Designing a nanobody against YbeY

The surface this nanobody covers is a patchwork of helix, strand and loop on endoribonuclease YbeY from Pseudomonadota. It mixes hydrophobic side chains, exposed backbone and several acidic groups.

Target sequence: MPAQALEKQKPHNRKNSVFEVTLRIVDKEEMSILNARFRYKQGPTNVLSFPCELPTGIKLKTLPLGDIVICADIVNQEAQVQQKSTDAHWVHMLVHGILHLLGFDHATTHDAEIMESEEIRILTLMGFPNPYH

Starting nanobody: DVQLVESGGGVVQPGGSLRLSCVASGYSVSRFFLGWYRQAPGKEREKVAHINIQGITIYADSAKGRFTISRDESKNTVYLQMNSLRPEDTAAYYCRAWGNPTPLNYWGQGTLVTVSS

Residues are numbered sequentially along each chain, not by an antibody scheme. At the outset, the binder's CDR1 and CDR2 loops lie against target P51–L54 and L101–F104, while CDR3 reaches target F38–Y40 and D105. Every structure here is computed, and every effect on binding is a model's judgment of the interface rather than a measurement.

Each variant is compared with the parent, the best design up to that point. All changes are to the binder.

1. What does R31→M + R96→L + W98→Y do? R31 in CDR1 forms a salt bridge with target E53. In CDR3, R96 pairs with target D105, and W98 rests on target G103 and hydrogen-bonds to its backbone. Prediction: binding is much weaker, and the model cannot place the variant reliably. Neutral side chains cannot keep either salt bridge, which is a plausible cost, though the smaller ring at 98 may contribute.

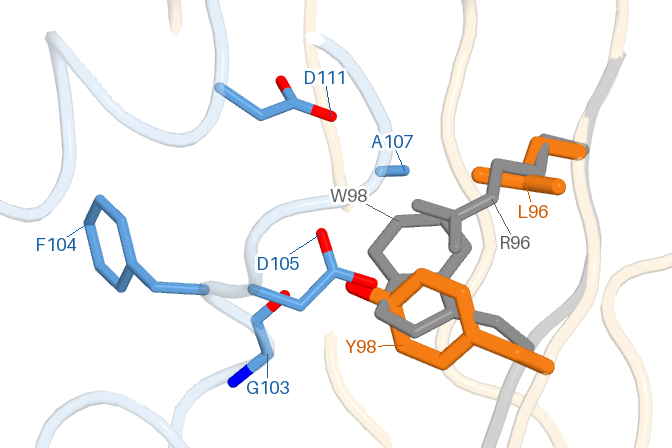
W98→Y and R96→L overlaid on the parent's pose near target G103, D105 and D111, with old side chains gray, new ones orange and target residues blue. Each close-up shows one of several predicted models, with close polar atoms joined by dashes; the text counts only contacts that most of the models share.

2. How does N52→S + N100→W fare? N52 in CDR2 lies against target L102, while N100 in CDR3 touches target P51 and hydrogen-bonds to the backbone of target H100. Prediction: the variant is far less likely to bind, by the model. It docks differently, with W100 against target R24 and E30 and no lasting contact from S52. The pair seems to unsettle the original fit, but neither change can be blamed separately.

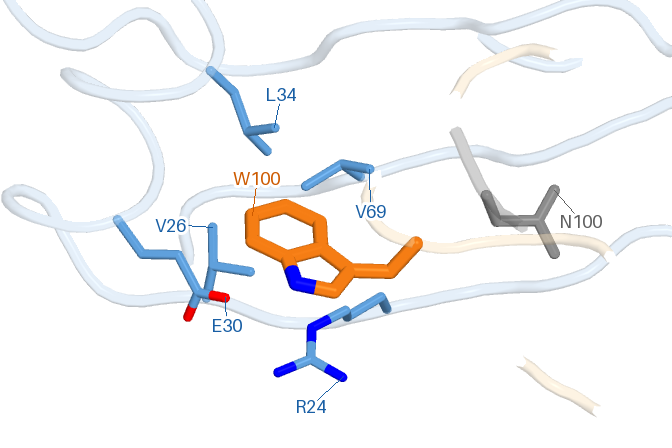
N100→W near target R24 and E30, with the parent overlaid on the variant's pose.

3. What follows from F33→L + P101→V + T102→S? F33 in CDR1 sits among target P51 and L101–G103. In CDR3, P101 meets target F38 and F50 and makes a backbone hydrogen bond to target R39, while T102 bonds to the F38 backbone and touches target Y40. Prediction: the changes are expected to hurt badly, and no dependable pose emerges. Losing both an aromatic ring and a loop-stiffening proline may undermine the fit.

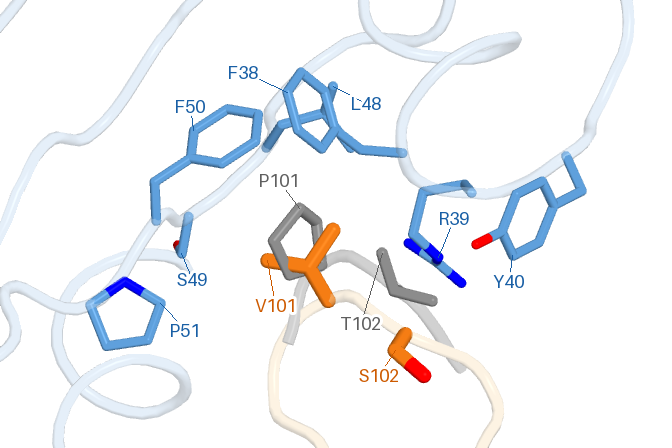
P101→V and T102→S beside target F38, R39, Y40 and F50.

4. What about I53→K + N100→W? I53 in CDR2 leans on target P51 and E53, and N100 has its contacts with target P51 and the H100 backbone. Prediction: binding is stronger, and this variant becomes the parent. W100 spreads across target R39, S49, H100, D105 and H106, K53 keeps the P51 contact, and binder P101 now also presses on R39. The broad indole probably covers surface that asparagine cannot reach. Yet the same tryptophan appears in variant 2, so its value seems to depend on the accompanying changes.

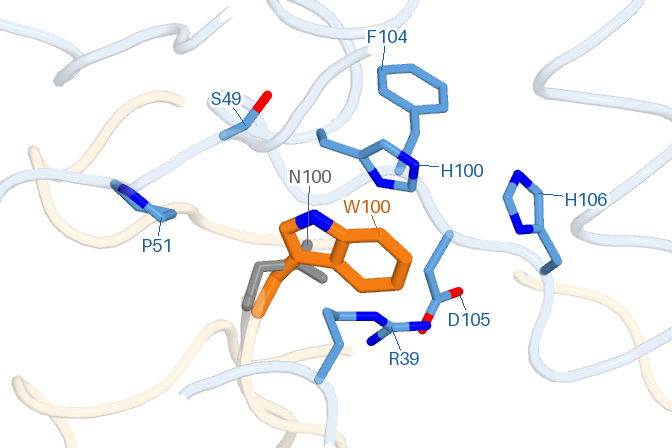
N100→W among target R39, S49, H100, D105 and H106.

5. Where does R31→L + N52→S + W100→L lead? In this parent, R31 only grazes target E53, and N52 brushes target L65, L101 and L102. W100 covers the patch from target R39 to H106. Prediction: the combination is computed to be strongly unfavorable. The binder adopts another pose, where L100 just reaches target R24 and neither L31 nor S52 holds a contact. Leucine may be too small to stand in for the indole, although its effect is not isolated.

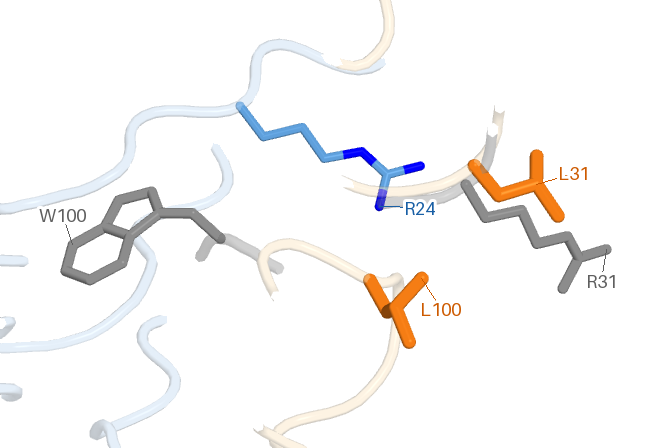
W100→L and R31→L with target R24, the parent overlaid on the variant's pose.

6. Does T57→P + W98→Y help or hurt? T57 in CDR2 has no persistent target contact, and W98 hydrogen-bonds to the backbone of target G103. Prediction: binding is far weaker, with no trustworthy pose. As in variant 1, tyrosine may fail to put its hydrogen-bond donor where the indole NH sits. Proline could also distort the CDR2 backbone.

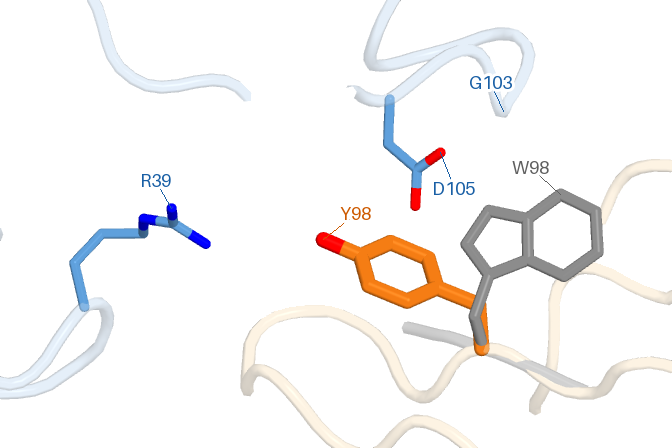
W98→Y overlaid on the parent's pose near target R39, G103 and D105.

7. What is the effect of R31→S + P101→L? R31 makes only glancing contact with target E53. P101 nestles against target F38, R39 and F50, with a backbone hydrogen bond to R39. Prediction: the model finds binding much less likely and settles on no clear placement. Since R31 touches so little, the proline is the likelier loss. Leucine is also hydrophobic, but it cannot restrain the loop as a ring does.

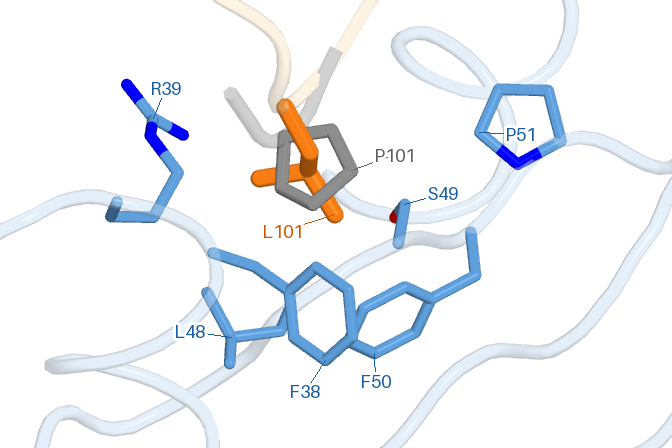
P101→L beside target F38, R39 and F50.

8. How does the design respond to H50→Y + I56→M + P101→V? In CDR2, H50 hydrogen-bonds to the backbone of target L102 and lies on target G103 and F104, while I56 touches target F19. P101 sits against target F38, R39 and F50. Prediction: a large loss of binding is expected, and the pose is unresolved. The result fits a need for proline at 101, as in variants 3 and 7, but the bulkier ring at 50 is another suspect.

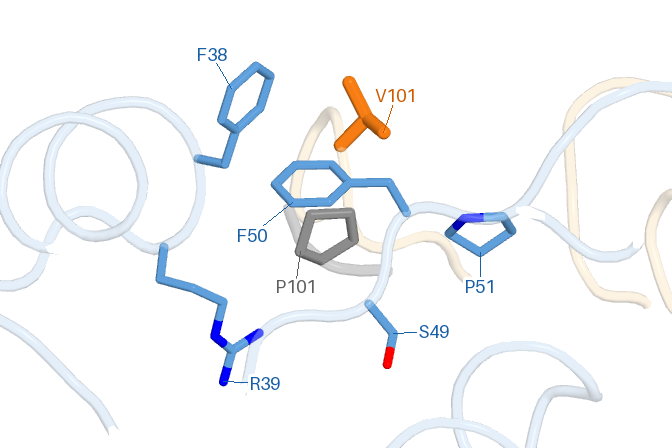
P101→V overlaid on the parent's pose near target F38, R39 and F50.

9. What happens with F33→L + K53→T + P103→S? F33 spans target P51 and L101–G103, K53 also touches P51, and P103 in CDR3 rests on target Y40. Prediction: these changes are computed to be highly unfavorable, leaving no credible pose. All of them shrink or add polarity to side chains that lie on nonpolar surface, so lost packing is a reasonable explanation.

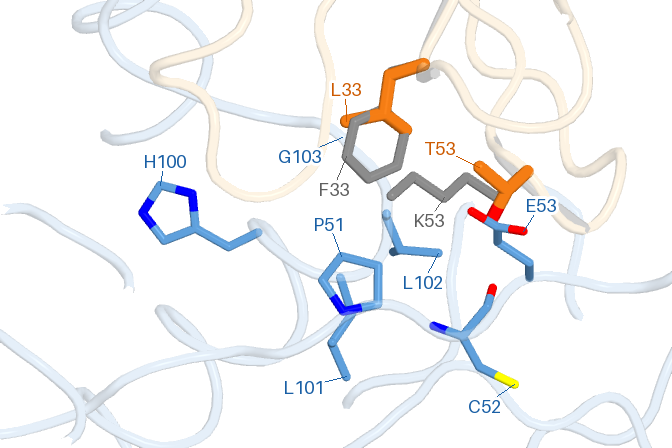
F33→L and K53→T overlaid on the parent's pose near target P51, E53 and L101–G103.

10. How does F33→V + T57→S + T102→V compare? F33 bridges target P51 and L101–G103, and T57 has no regular partner. T102 bonds to the backbone of target F38 and touches target Y40. Prediction: binding is much weaker. The pose shifts, and V33 reaches only G103. V102 stays on Y40 and S57 gains a backbone hydrogen bond to target N13, but binder K53 and Q54 lose their packing on target P51 and L54, respectively. Valine at 33 probably leaves too much of the ring's space empty.

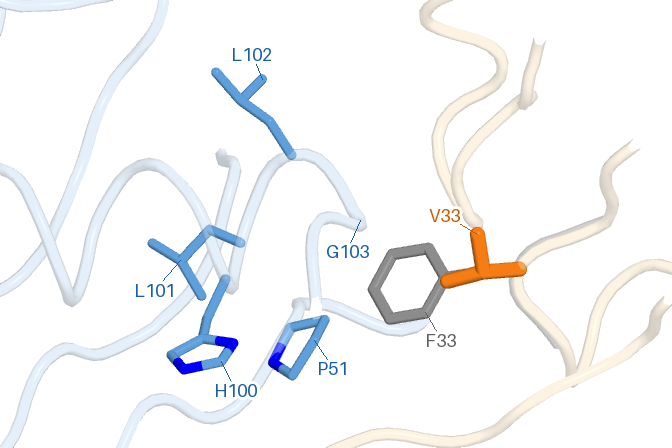
F33→V near target P51, L101, L102 and G103.

11. What comes of S30→D + H50→Y + I58→V? S30 in CDR1 holds no contact. H50 bonds to the backbone of target L102 and touches target G103 and F104, and I58 in CDR2 lies against L102 and F104. Prediction: the variant is expected to bind far less well. In a shifted pose, Y50 keeps the hydrogen bond and the G103 contact, V58 loses its hold, and D30 merely skims target L54. Hydrogen bonds from binder K47 to target H110 and binder Q54 to target C52 also disappear. Neither new residue at 50 or 58 covers F104, which may explain part of the loss.

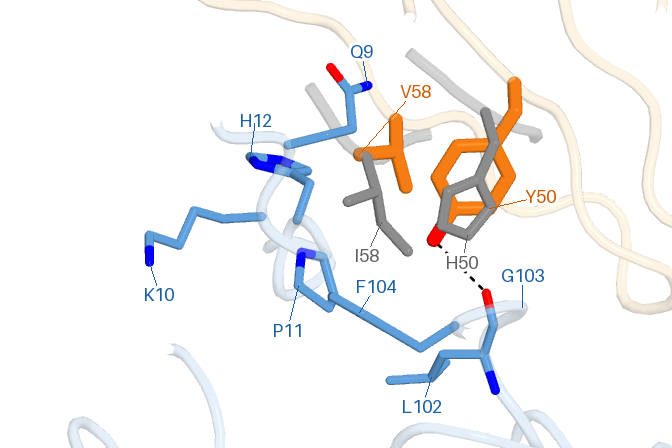
H50→Y and I58→V near target L102, G103 and F104.

12. What does the model make of N52→S + T102→V + N105→D? N52 lightly touches target L65, L101 and L102. T102 bonds to the backbone of target F38 and meets target Y40, and binder N105 in CDR3 has no stable contact. Prediction: the changes are expected to help, and this variant becomes the parent. S52 fits against L102 and V102 against both F38 and Y40, while binder D105 remains without a partner. Binder K53 gains a backbone-to-backbone hydrogen bond with target L54. Binder Q54 now packs against target C52 and bonds to the backbone of target L65, giving up its bonds to target C52 and P64. Valine plausibly suits the aromatic pair, and serine may let CDR2 settle. Both also occur in poorly rated variants, however, so the credit belongs to the combination.

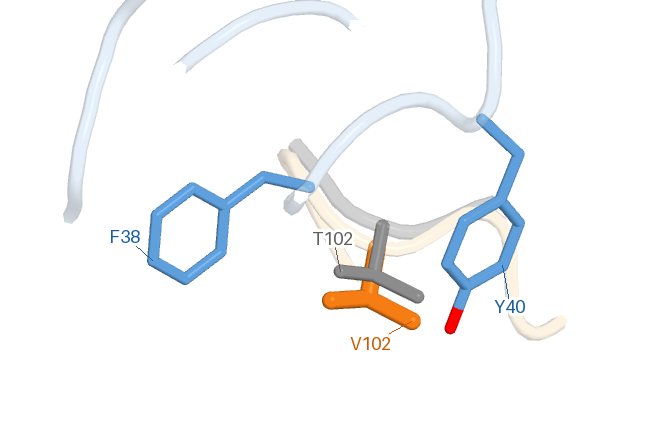
T102→V beside target F38 and Y40.

13. What does S30→R + R31→K bring? Both of these CDR1 residues only brush target E53 in the parent. Prediction: binding is about the same, so the parent stays. R30 lies along target E53, L54 and P55, and K31 forms a salt bridge with E53. The added contacts bring no clear gain, perhaps because flexible charged side chains at the rim are nearly as well off in water.

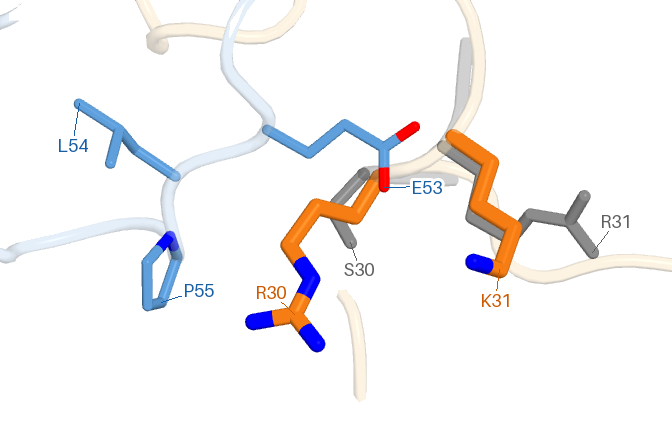
S30→R and R31→K beside target E53, L54 and P55.

14. How is binding affected by S30→N + F33→Y + K53→P? S30 grazes target E53, and F33 sits among target P51 and L101–G103. K53 touches P51 and E53 and shares a backbone hydrogen bond with target L54. Prediction: binding is much less likely, by the model, which finds no convincing pose. Tyrosine may force a hydroxyl into a snug, largely nonpolar site, and proline may bend CDR2 away from its backbone pairing.

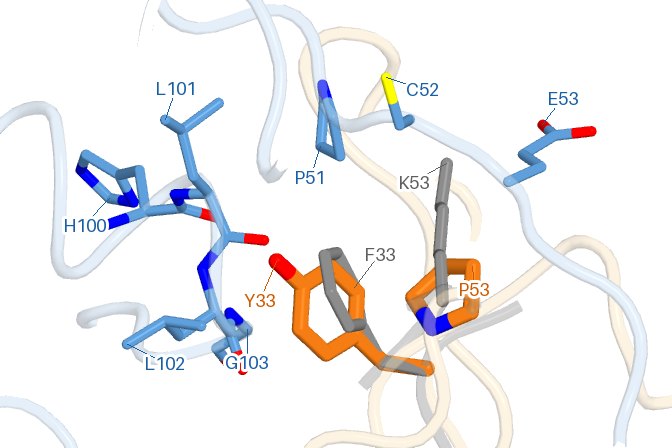
F33→Y and K53→P overlaid on the parent's pose near target P51, E53 and L101–G103.

15. What results from H50→Y + K53→N + I56→T? H50 bonds to the backbone of target L102 and covers target G103 and F104. K53 contacts target P51, E53 and the L54 backbone, and I56 lies against target F19 and L63. Prediction: binding is far weaker, and the placement is uncertain. The shorter polar side chains probably give up hydrophobic contact, and tyrosine at 50 may fit poorly, consistent with variants 8 and 11.

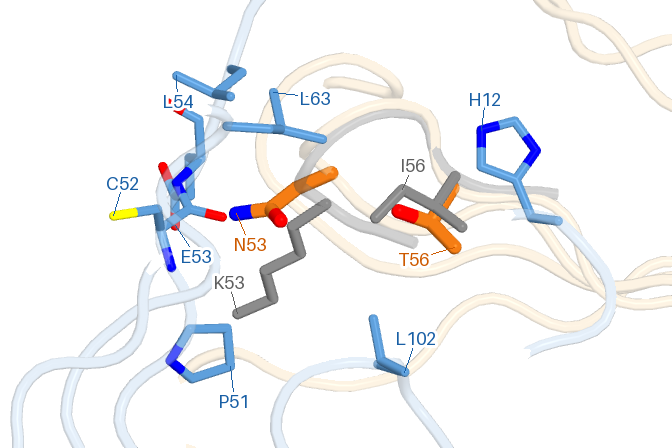
K53→N and I56→T overlaid on the parent's pose near target P51, E53, L54 and L63.

16. Which way does T57→L + I58→M go? T57 has no consistent target contact, and I58 rests on target F104. Prediction: the pair is computed to be unfavorable, and the parent stays. L57 finds no partner, while M58 touches target L102 as well as F104. Elsewhere, binder H50 loses its packing on target G103, and binder framework residue E73 its packing on target P55. The longer methionine may nudge the binder out of place, but the contacts do not settle the cause.

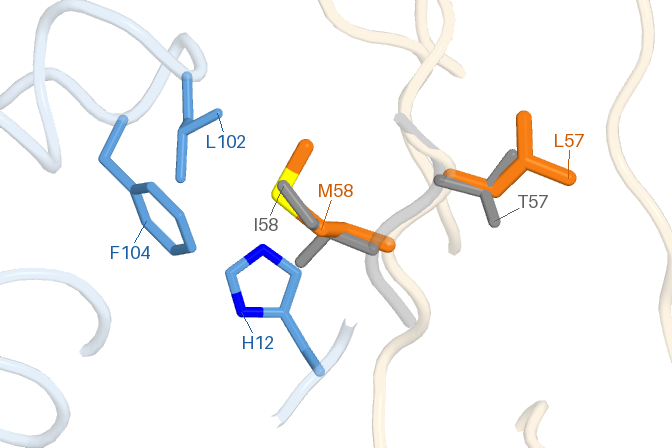
I58→M and T57→L near target H12, L102 and F104.

The best design overall is variant 12, which carries I53→K + N100→W from variant 4 together with N52→S + T102→V + N105→D. Its predicted binding is much stronger than the starting nanobody's, and the model is confident in its interface.

Final nanobody: DVQLVESGGGVVQPGGSLRLSCVASGYSVSRFFLGWYRQAPGKEREKVAHISKQGITIYADSAKGRFTISRDESKNTVYLQMNSLRPEDTAAYYCRAWGWPVPLDYWGQGTLVTVSS

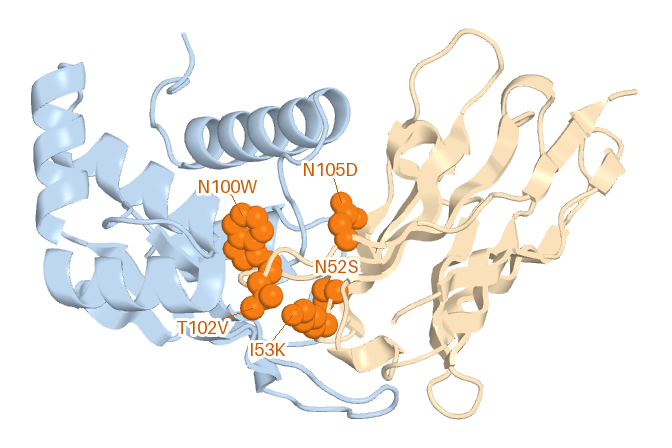
The final complex, with the target pale blue, the binder pale orange and side chains that differ from the start as orange spheres.

What does YbeY want from a binder? The predictions favor close packing and backbone hydrogen bonds around target P51 and L101–F104, supplied by phenylalanine at binder position 33, histidine at 50, isoleucine at 58 and tryptophan at 98. In CDR3 they favor a broad tryptophan at 100 between target R39 and H100, followed by a compact, nonpolar P101, V102 and P103 against target F38, Y40 and F50.

In CDR2, the preferred combination has a small serine at 52, K53 along target P51–L54, Q54 bonding to target backbone, and hydrophobic I56 on target F19 and L63. Binder R96 supplies positive charge for target D105 and D111. The framework also takes part, with binder Y37, E46 and K47 at target H110 and D111, and binder R71 and E73 at target L54–T56.

The predictions argue against variants that replace F33, P101 or W98, put tyrosine at 50, shorten the side chains at 53, 56 or 100, or add proline to CDR2. Extra rim contacts from positions 30 and 31 bring no clear computed benefit. Because every variant combines changes, these preferences are inferences from patterns, and a side chain that suits one combination may not suit another.